Nanobody design against the sulfur carrier protein ThiS

A phenylalanine just ahead of a glycine-rich tail was the most distinctive residue of this site on ThiS, a small bacterial sulfur carrier in thiamine biosynthesis. Every structure and every change in binding described here came from computation rather than experiment.

Target sequence: MIKTIINGKEAEIQKNSTLAEVIALYKLNPERVVAEVNGNVLTRDKYSDTLINNGDRVELINFVGGG

Starting nanobody: QVQLQESGGGLVQPGGSLTLSCAASGYGVILHLAGWFRQAPGKENEGVAAIEIADGAATYADSVKGRFTISRDNAKDTVYLRMNSLKPEDTAIYYCASVFRSLITRQYRLYWGQGTQVTVSS

Predicted structure:
């Protein structure tokens, strides 16, 4: 397990988790989310290739809520 | 550096209309994605509408579909939210949010405006 900050809250996630896996853990649609890691927005094509490390700050912003 | 400034908020009667504007200032960046969020008293921040710049694809929250339209004027670097058939539950502070790509670093960054109040009341 590693420690990270997701949407301003401390979280523990599995070591070697990808950004895509974190988005799914939060039950968000990757086509409607903007994901920011340590101040940098990552485009959807990079979600599966981006590892989340200990101490990372992740912001998951649901740009349009589905209702 | 990019700065976003909202305008166009105000007081309107139920059934009325308003158009919000979000003007961007900054050099060396290309707009990638723009959207509007709102926060009503005692409620969580809610994404209302978004537009992808490359293909103009717009998406809307179910609560505003058919009533709100997001659009962009590329020449003015301005994004609009036209709000029709306004209801008291649309009362909120509305924020624009935009993702820009730097022409220098190729990195994407998210920017927020400071908000504009919309009040729908008789």
């Amino acid at each position: 397990m590693i420690k990270t900050i997701i949407n301003g809250k401390e979280a523990e996630i599995q070591k070697n988790s990808t950004l895509a896996e974190v988005i799914a853990l939060y039950k968000l649609n990757p086509e409607r989310v903007v994901a920011e890691v340590n101040g940098n927005v990552l485009t959807r094509d990079k979600y599966s290739d981006t590892l989340i490390n200990n101490g990372d700050r992740v912001e998951l912003i649901n740009f349009v809520g589905g209702g | 550096q990019v700065q976003l400034q909202e305008s166009g908020g105000g007081l309107v009667q139920p059934g009325g209309s308003l158009t919000l504007s979000c003007a961007a200032s900054g050099y060396g960046v290309i707009l990638h994605l723009a959207g509007w969020f709102r926060q009503a008293p005692g409620k969580e921040n809610e994404g209302v509408a978004a537009i992808e710049i490359a293909d103009g694809a717009a998406t809307y929250a179910d609560s505003v579909k058919g009533r709100f339209t997001i659009s962009r004027d590329n020449a003015k670097d301005t994004v609009y939210l036209r709000m029709n058939s306004l209801k008291p539950e649309d009362t909120a502070i509305y924020y624009c949010a935009s993702v820009f790509r730097s022409l220098i670093t190729r990195q994407y960054r998210l920017y927020w405006g400071q908000g504009t109040q919309v009040t729908v009341s008789s």

Numbering ran sequentially along each chain and followed no antibody scheme. At the start, the target's Phe63 lay against the binder's Leu33, Phe37, Ala97 and Leu110, while the binder's Tyr108, in CDR3, shared a backbone hydrogen bond with the target's Val41. Each variant carried edits to the binder and was compared with the parent sequence, the best design up to that point.

1. Predicted affinity following T59D and L110T turned out far lower. Leu110, in CDR3, had packed against the target's Ile61 and Phe63, while Thr59, in CDR2, had only grazed the target's Val64. The variant had no reliable pose. A shorter, more polar threonine plausibly covered that hydrophobic surface poorly, although the edits were not separated. The parent sequence was kept.

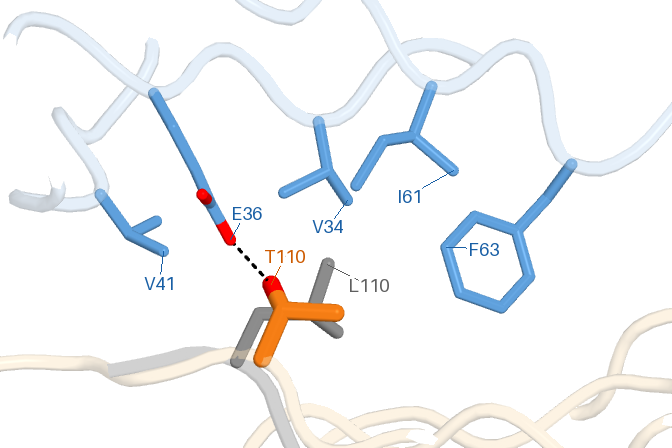
L110T beside the target's Ile61 and Phe63, with the old side chain gray, the new one orange and target residues blue. Here and below, any dashes link polar atoms that lie close in one sampled model; the text follows the consensus of the predictions, so the two can differ.

2. Introducing A97M and Y108T gave a steep decline in predicted binding. In CDR3, Ala97 had rested on the target's Phe63, and Tyr108 on its Val41 and Thr43. No dependable placement emerged. Methionine may have crowded the phenylalanine, or threonine may have offered too little surface in place of a ring. Neither edit was retained.

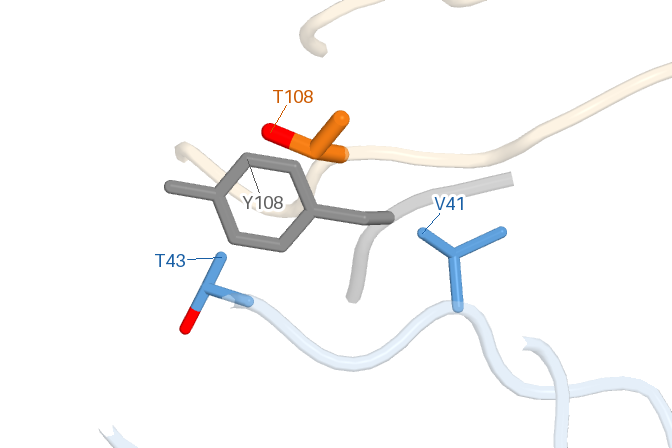
Y108T with the target's Val41 and Thr43.

3. For the Y108G and R109K variant, the computed result was a loss relative to the parent sequence. Arg109, in CDR3, had brushed the target's Gly39, Asn40 and Val41. The new contacts could not be read with confidence. Lysine preserved the charge, whereas glycine removed the tyrosine's packing surface and loosened the backbone, making it the likelier cause. Both were dropped.

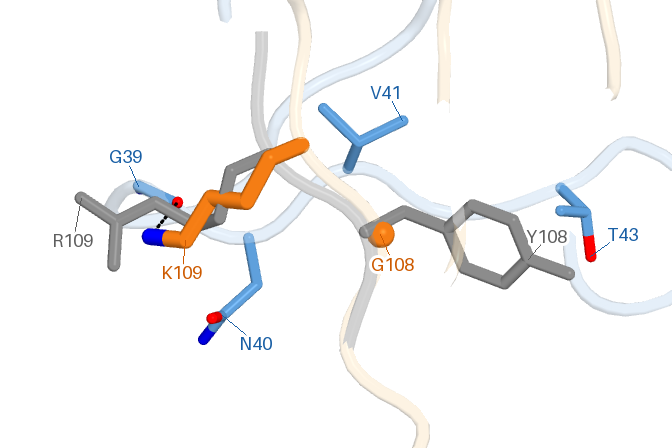
Y108G and R109K near the target's Gly39, Asn40, Val41 and Thr43.

4. Q107P and Y108R were expected to leave the nanobody binding much less tightly. Gln107, in CDR3, had made only slight contact with the target's Asn40, and the variant could not be placed reliably. Proline might have distorted the backbone beside the hydrogen bond to the target's Val41, and flexible, charged arginine was an unlikely substitute for a ring. The parent sequence stood.

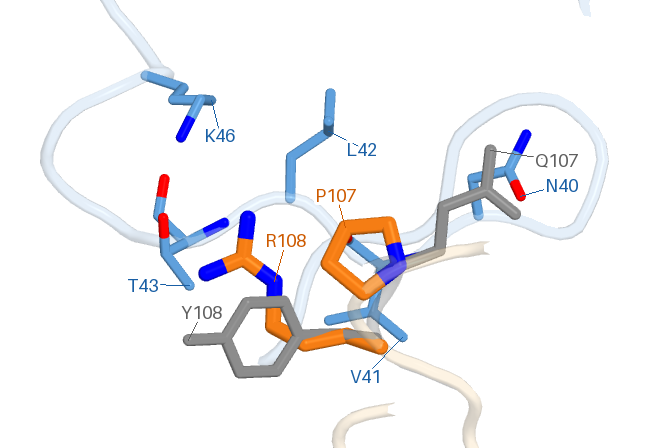
Q107P and Y108R laid onto the earlier pose, near the target's Asn40, Val41 and Thr43.

5. For modelled binding, A97Y with R109N was strongly detrimental, and the pair was discarded. No trustworthy pose resulted. As with methionine earlier, a large residue at binder position 97 may have taken space needed by the target's Phe63. Asparagine also shortened the side chain facing the target's Asn40, so the cause remained open.

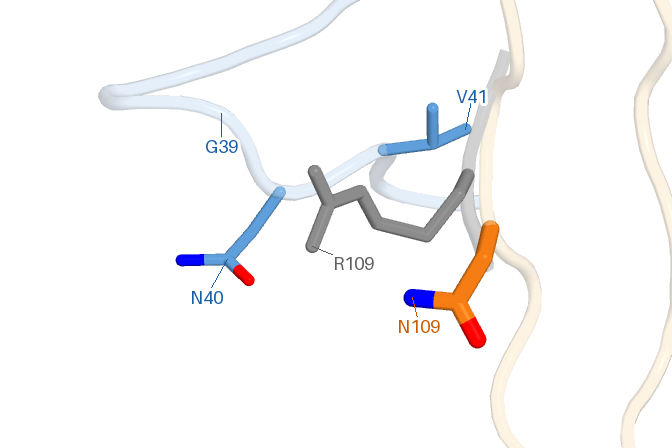
R109N beside the target's Gly39, Asn40 and Val41.

6. A34S and T59D greatly strengthened predicted binding. Ser34, in CDR1, grazed the target's Phe63 just as alanine had. Asp59 went beyond threonine's light touch, packing on the target's Val64 and forming a salt bridge with its Arg32. That charge pairing probably outweighed the binder's Lys65 coming near the same arginine, though serine's share was not isolated. The result also cast suspicion on L110T in the first variant. This became the parent sequence.

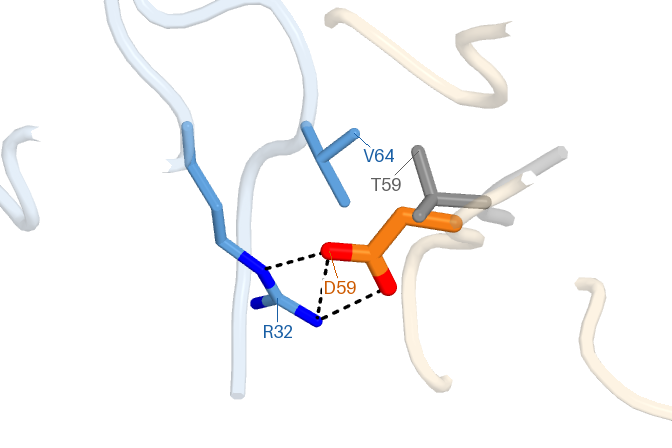
T59D with the target's Arg32 and Val64.

7. Computed affinity following H32L, G35Y and Y108W came out far lower. In CDR1, His32 had lightly touched the target's Thr43, and Gly35 its Phe63. The variant lacked a credible pose. All three edits being simultaneous, crowding by tyrosine near the phenylalanine or by tryptophan at the target's Val41 remained only possibilities. None was kept.

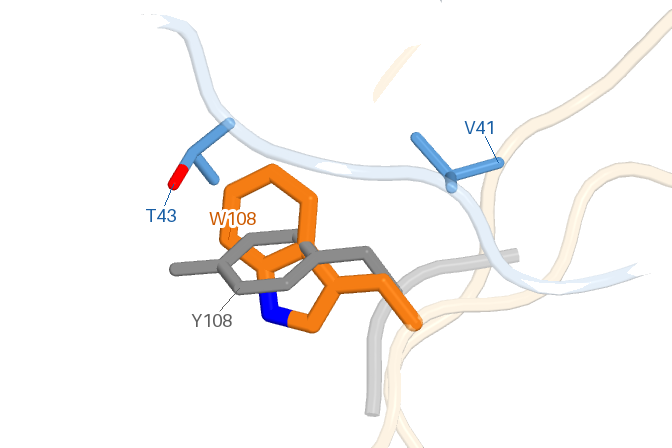
Y108W with the target's Val41 and Thr43.

8. Introducing Y108H, R109K and L110S brought a sharp decline in predicted binding, and all were rejected. In the parent sequence, Arg109 now hydrogen-bonded to the target's Asn40, and Leu110 packed on its Glu36, Ile61 and Phe63. The altered CDR3 gave no confident placement. Histidine and serine both reduced nonpolar surface, which probably mattered more than exchanging one positive residue for another.

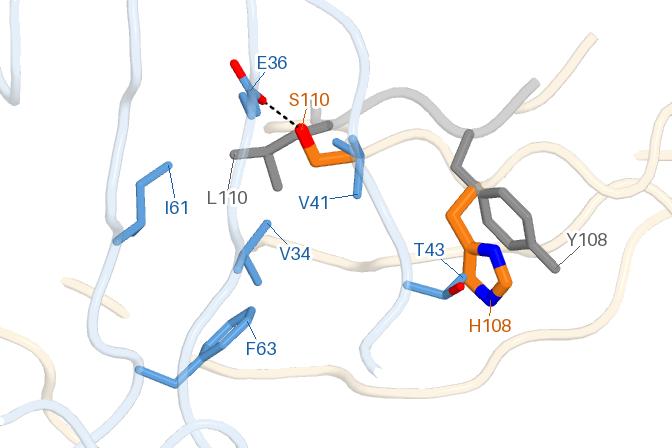
Y108H and L110S near the target's Val41, Thr43, Ile61 and Phe63.

9. The G35N and D59E variant showed a large computed loss against the parent sequence, which stayed in place. Its pose was too uncertain to interpret. Glutamate kept the charge that had paired with the target's Arg32, but its extra length could have spoiled the geometry. Alternatively, asparagine may not have fitted where glycine had lain beside the target's Phe63.

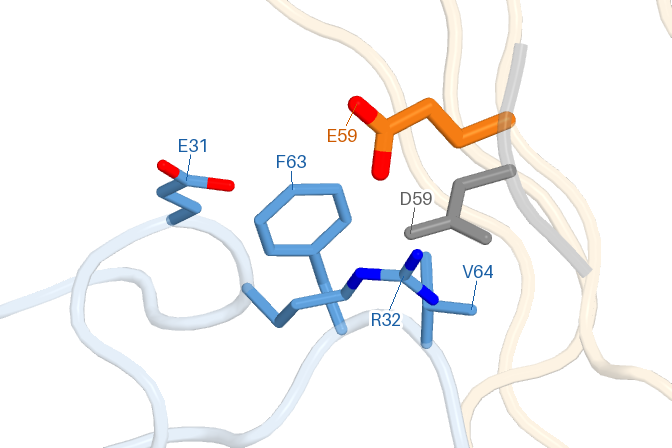
D59E near the target's Arg32 and Val64.

10. L33V, Y108F and L110R were predicted to leave the nanobody far more weakly bound. No reliable arrangement was found. Valine shortened a CDR1 contact with the target's Phe63, and arginine brought charge to its Ile61 and Phe63, perhaps a poor trade even with its Glu36 nearby. Phenylalanine removed only a hydroxyl and could not be judged in this company. The edits were dropped.

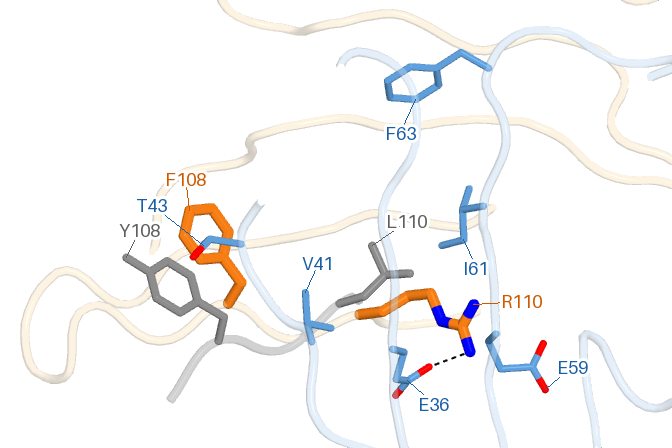
L110R and Y108F near the target's Glu36, Val41, Ile61 and Phe63.

11. For predicted binding, G35L with L110N was highly detrimental, and neither was carried forward. The binder had no convincing placement. Leucine added bulk at the glycine next to the target's Phe63, while asparagine put a polar amide where Leu110 had covered that ring and the target's Ile61. Either could have disrupted the hydrophobic packing.

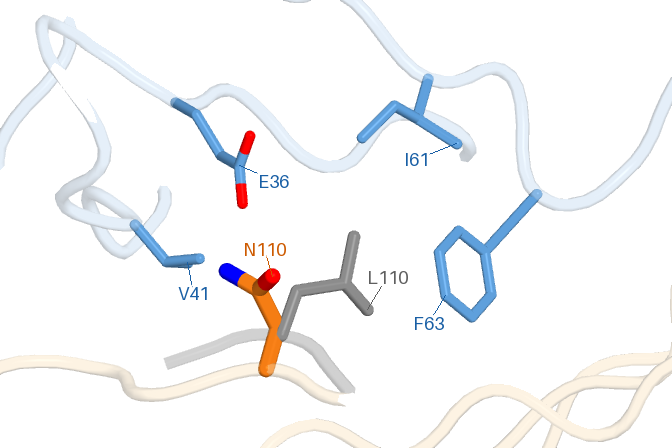
L110N laid onto the earlier pose, beside the target's Glu36, Ile61 and Phe63.

12. H32Q and R109L greatly weakened modelled binding. Gln32 lost histidine's faint contact with the target's Thr43. Leu109 only skimmed the target's Gly39, Asn40 and Val41, and its side chain could not replace arginine's hydrogen bond to Asn40. This suggested that the target's loop preferred a donor, although the CDR1 edit may have contributed. The parent sequence was kept.

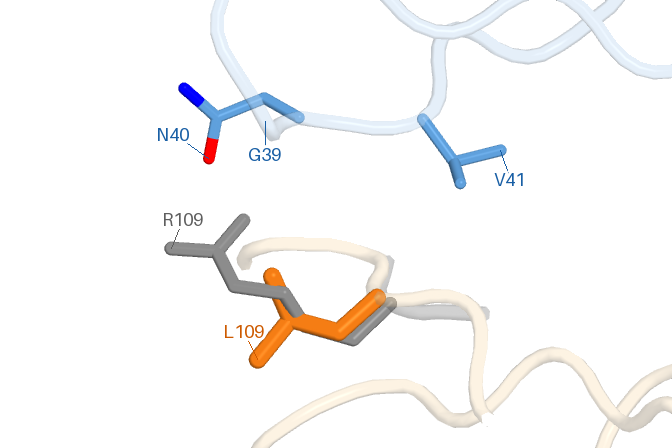
R109L with the target's Gly39, Asn40 and Val41.

13. Predicted affinity following L33G and V99P turned out much lower. Leu33 had packed on the target's Phe63, and Val99, in CDR3, on its Val34. No dependable pose remained. Glycine removed a hydrophobic side chain and proline constrained the backbone, so both contacts may have suffered. The pair was discarded.

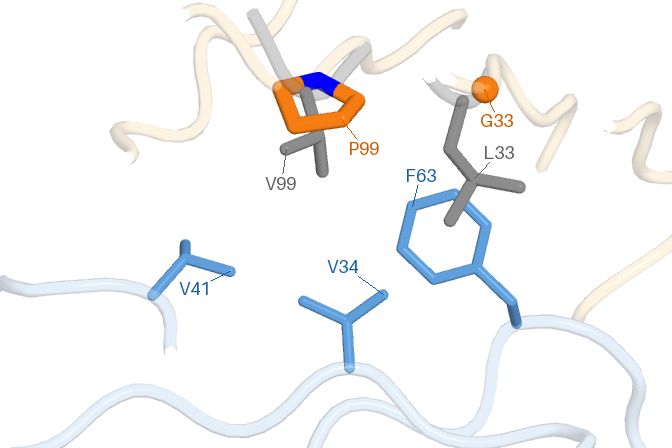
L33G and V99P laid onto the earlier pose, near the target's Val34, Val41 and Phe63.

14. Introducing S34G and Y108R produced a large decline in computed binding, and neither was retained. Ser34 had scarcely met the target's Phe63, whereas Tyr108 had packed on its Val41 and Thr43. As in the earlier Y108R variant, the pose was unreliable. The repetition pointed toward arginine, though glycine could also have loosened CDR1.

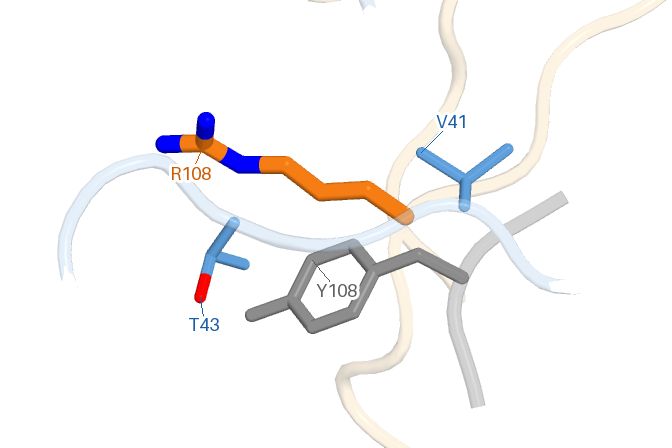
Y108R beside the target's Val41 and Thr43.

15. For the A58T and R109K variant, the predicted result was a gain over the parent sequence. Position 58, in CDR2, had no lasting target contact before or after. Lys109 kept the hydrogen bond to the target's Asn40 and added another to the backbone of its Gly39, while the binder's Asp62 lost contact with the target's Gly67. Lysine's compact charged tip may have suited the loop better, though an indirect effect of threonine was possible. Both edits entered the parent sequence.

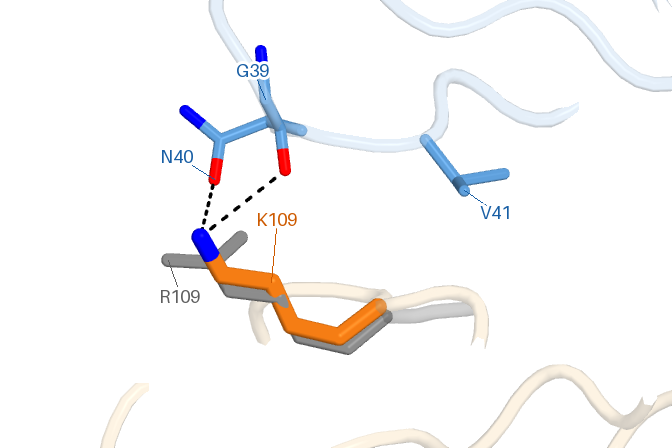
R109K with the target's Gly39, Asn40 and Val41.

16. L33H and L110Y were expected to leave the nanobody binding far less tightly. Both leucines had packed on the target's Phe63, and their replacements yielded no trustworthy pose. Histidine may have been too polar, or tyrosine too large for the space by the target's Glu36 and Phe63. The parent sequence stood.

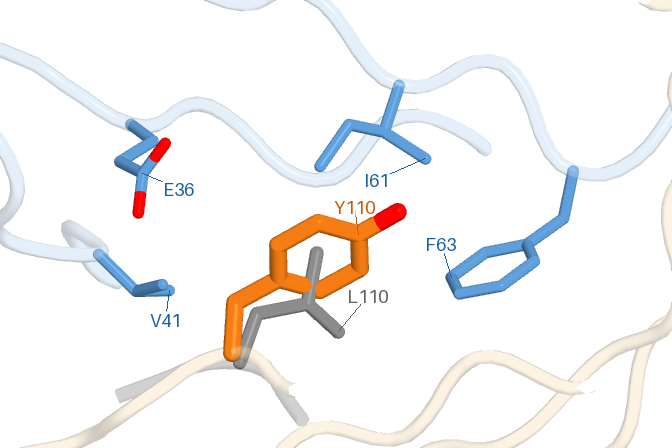
L110Y near the target's Glu36, Ile61 and Phe63.

17. For modelled binding, A50Y, E52A and Y108P together were detrimental. In CDR2, Tyr50 kept alanine's contact with the target's Phe63, added packing on its Arg32 and hydrogen-bonded to its Glu31 backbone. However, Ala52 gave up the salt bridge to the target's Arg44. Pro108, which has no amide hydrogen, still packed on the target's Val41 and Thr43 but lost the backbone bond, and the binder's Lys109 lost its hydrogen bonds too. These polar losses apparently outweighed the new contacts, and the edits were dropped.

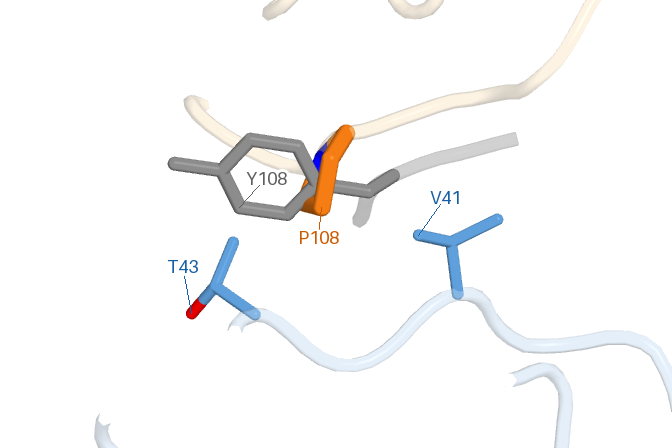
Y108P with the target's Val41 and Thr43.

18. L31R, L33Y and A57S strengthened predicted binding. Positions 31, in CDR1, and 57, in CDR2, made no persistent target contact before or after. Tyr33 retained leucine's packing on the target's Phe63 and also reached its Val34. Broader coverage by the ring was the most visible explanation, though no variant isolated it. All three joined the parent sequence.

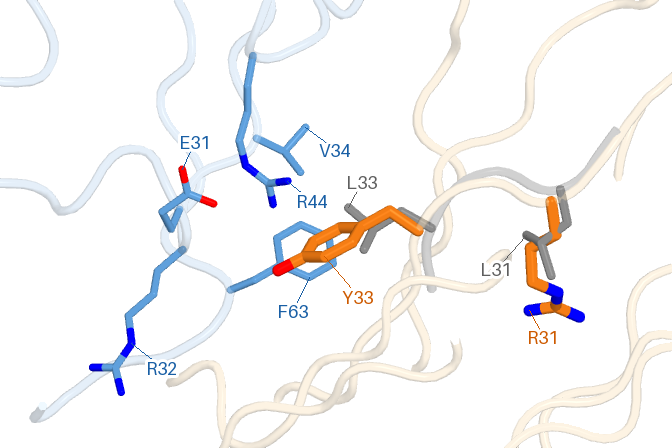
L33Y and L31R near the target's Arg32, Val34 and Phe63.

19. Computed affinity following Y33T, Y108N and L110R turned out far lower. The original residues had together covered the target's Val34, Val41, Ile61 and Phe63, and the variant could not be placed with confidence. Swapping them for polar or charged side chains probably stripped away much of the hydrophobic contact. The parent sequence was kept.

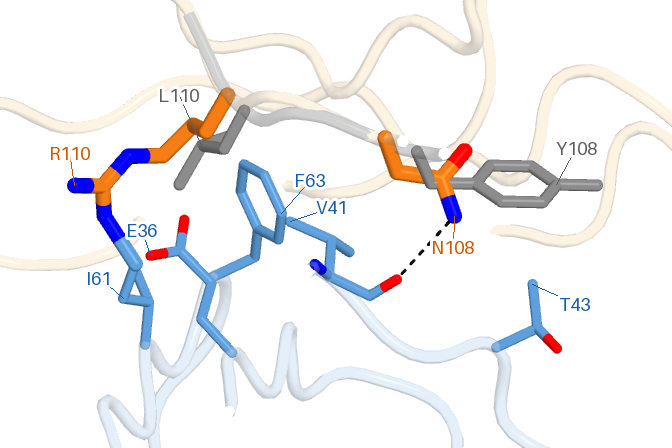
Y108N and L110R near the target's Val41, Thr43, Ile61 and Phe63.

The best design overall was variant 18, carrying L31R, L33Y, A34S, A57S, A58T, T59D and R109K. It had a confidently modelled interface and was predicted to bind far better than the starting nanobody.

Final sequence: QVQLQESGGGLVQPGGSLTLSCAASGYGVIRHYSGWFRQAPGKENEGVAAIEIADGSTDYADSVKGRFTISRDNAKDTVYLRMNSLKPEDTAIYYCASVFRSLITRQYKLYWGQGTQVTVSS

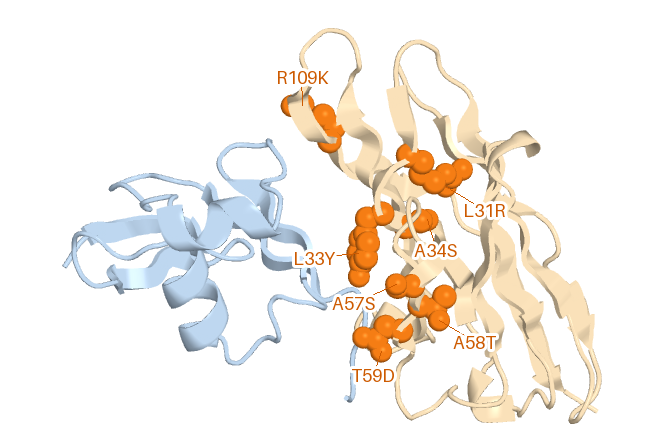
The whole final complex, with the target pale blue, the binder pale orange and side chains that differ from the start shown as orange spheres.

The predictions favored a close hydrophobic fit around the target's Val34, Ile61 and Phe63. The binder supplied it with large side chains at Tyr33, Phe37 and Trp112, aliphatic ones at Val99 and Leu110, and small ones at Gly35, Ala50 and Ala97. They also favored Tyr108 against the target's Val41 and Thr43, with its backbone hydrogen bond intact, and a donor such as Lys109 facing the target's Gly39 and Asn40. Acidic Asp59 and Glu52 on the binder matched the target's Arg32 and Arg44, and the binder's Gly47 held the target's Gly65 through a backbone bond.

The changes to avoid, on these predictions, were added bulk at binder positions 35 and 97, smaller or charge-prone side chains at 33, replacement of Tyr108 or Leu110, and loss of the polar partners around the hydrophobic patch. Because edits always came in groups, these preferences were inferred from patterns across variants rather than from single substitutions.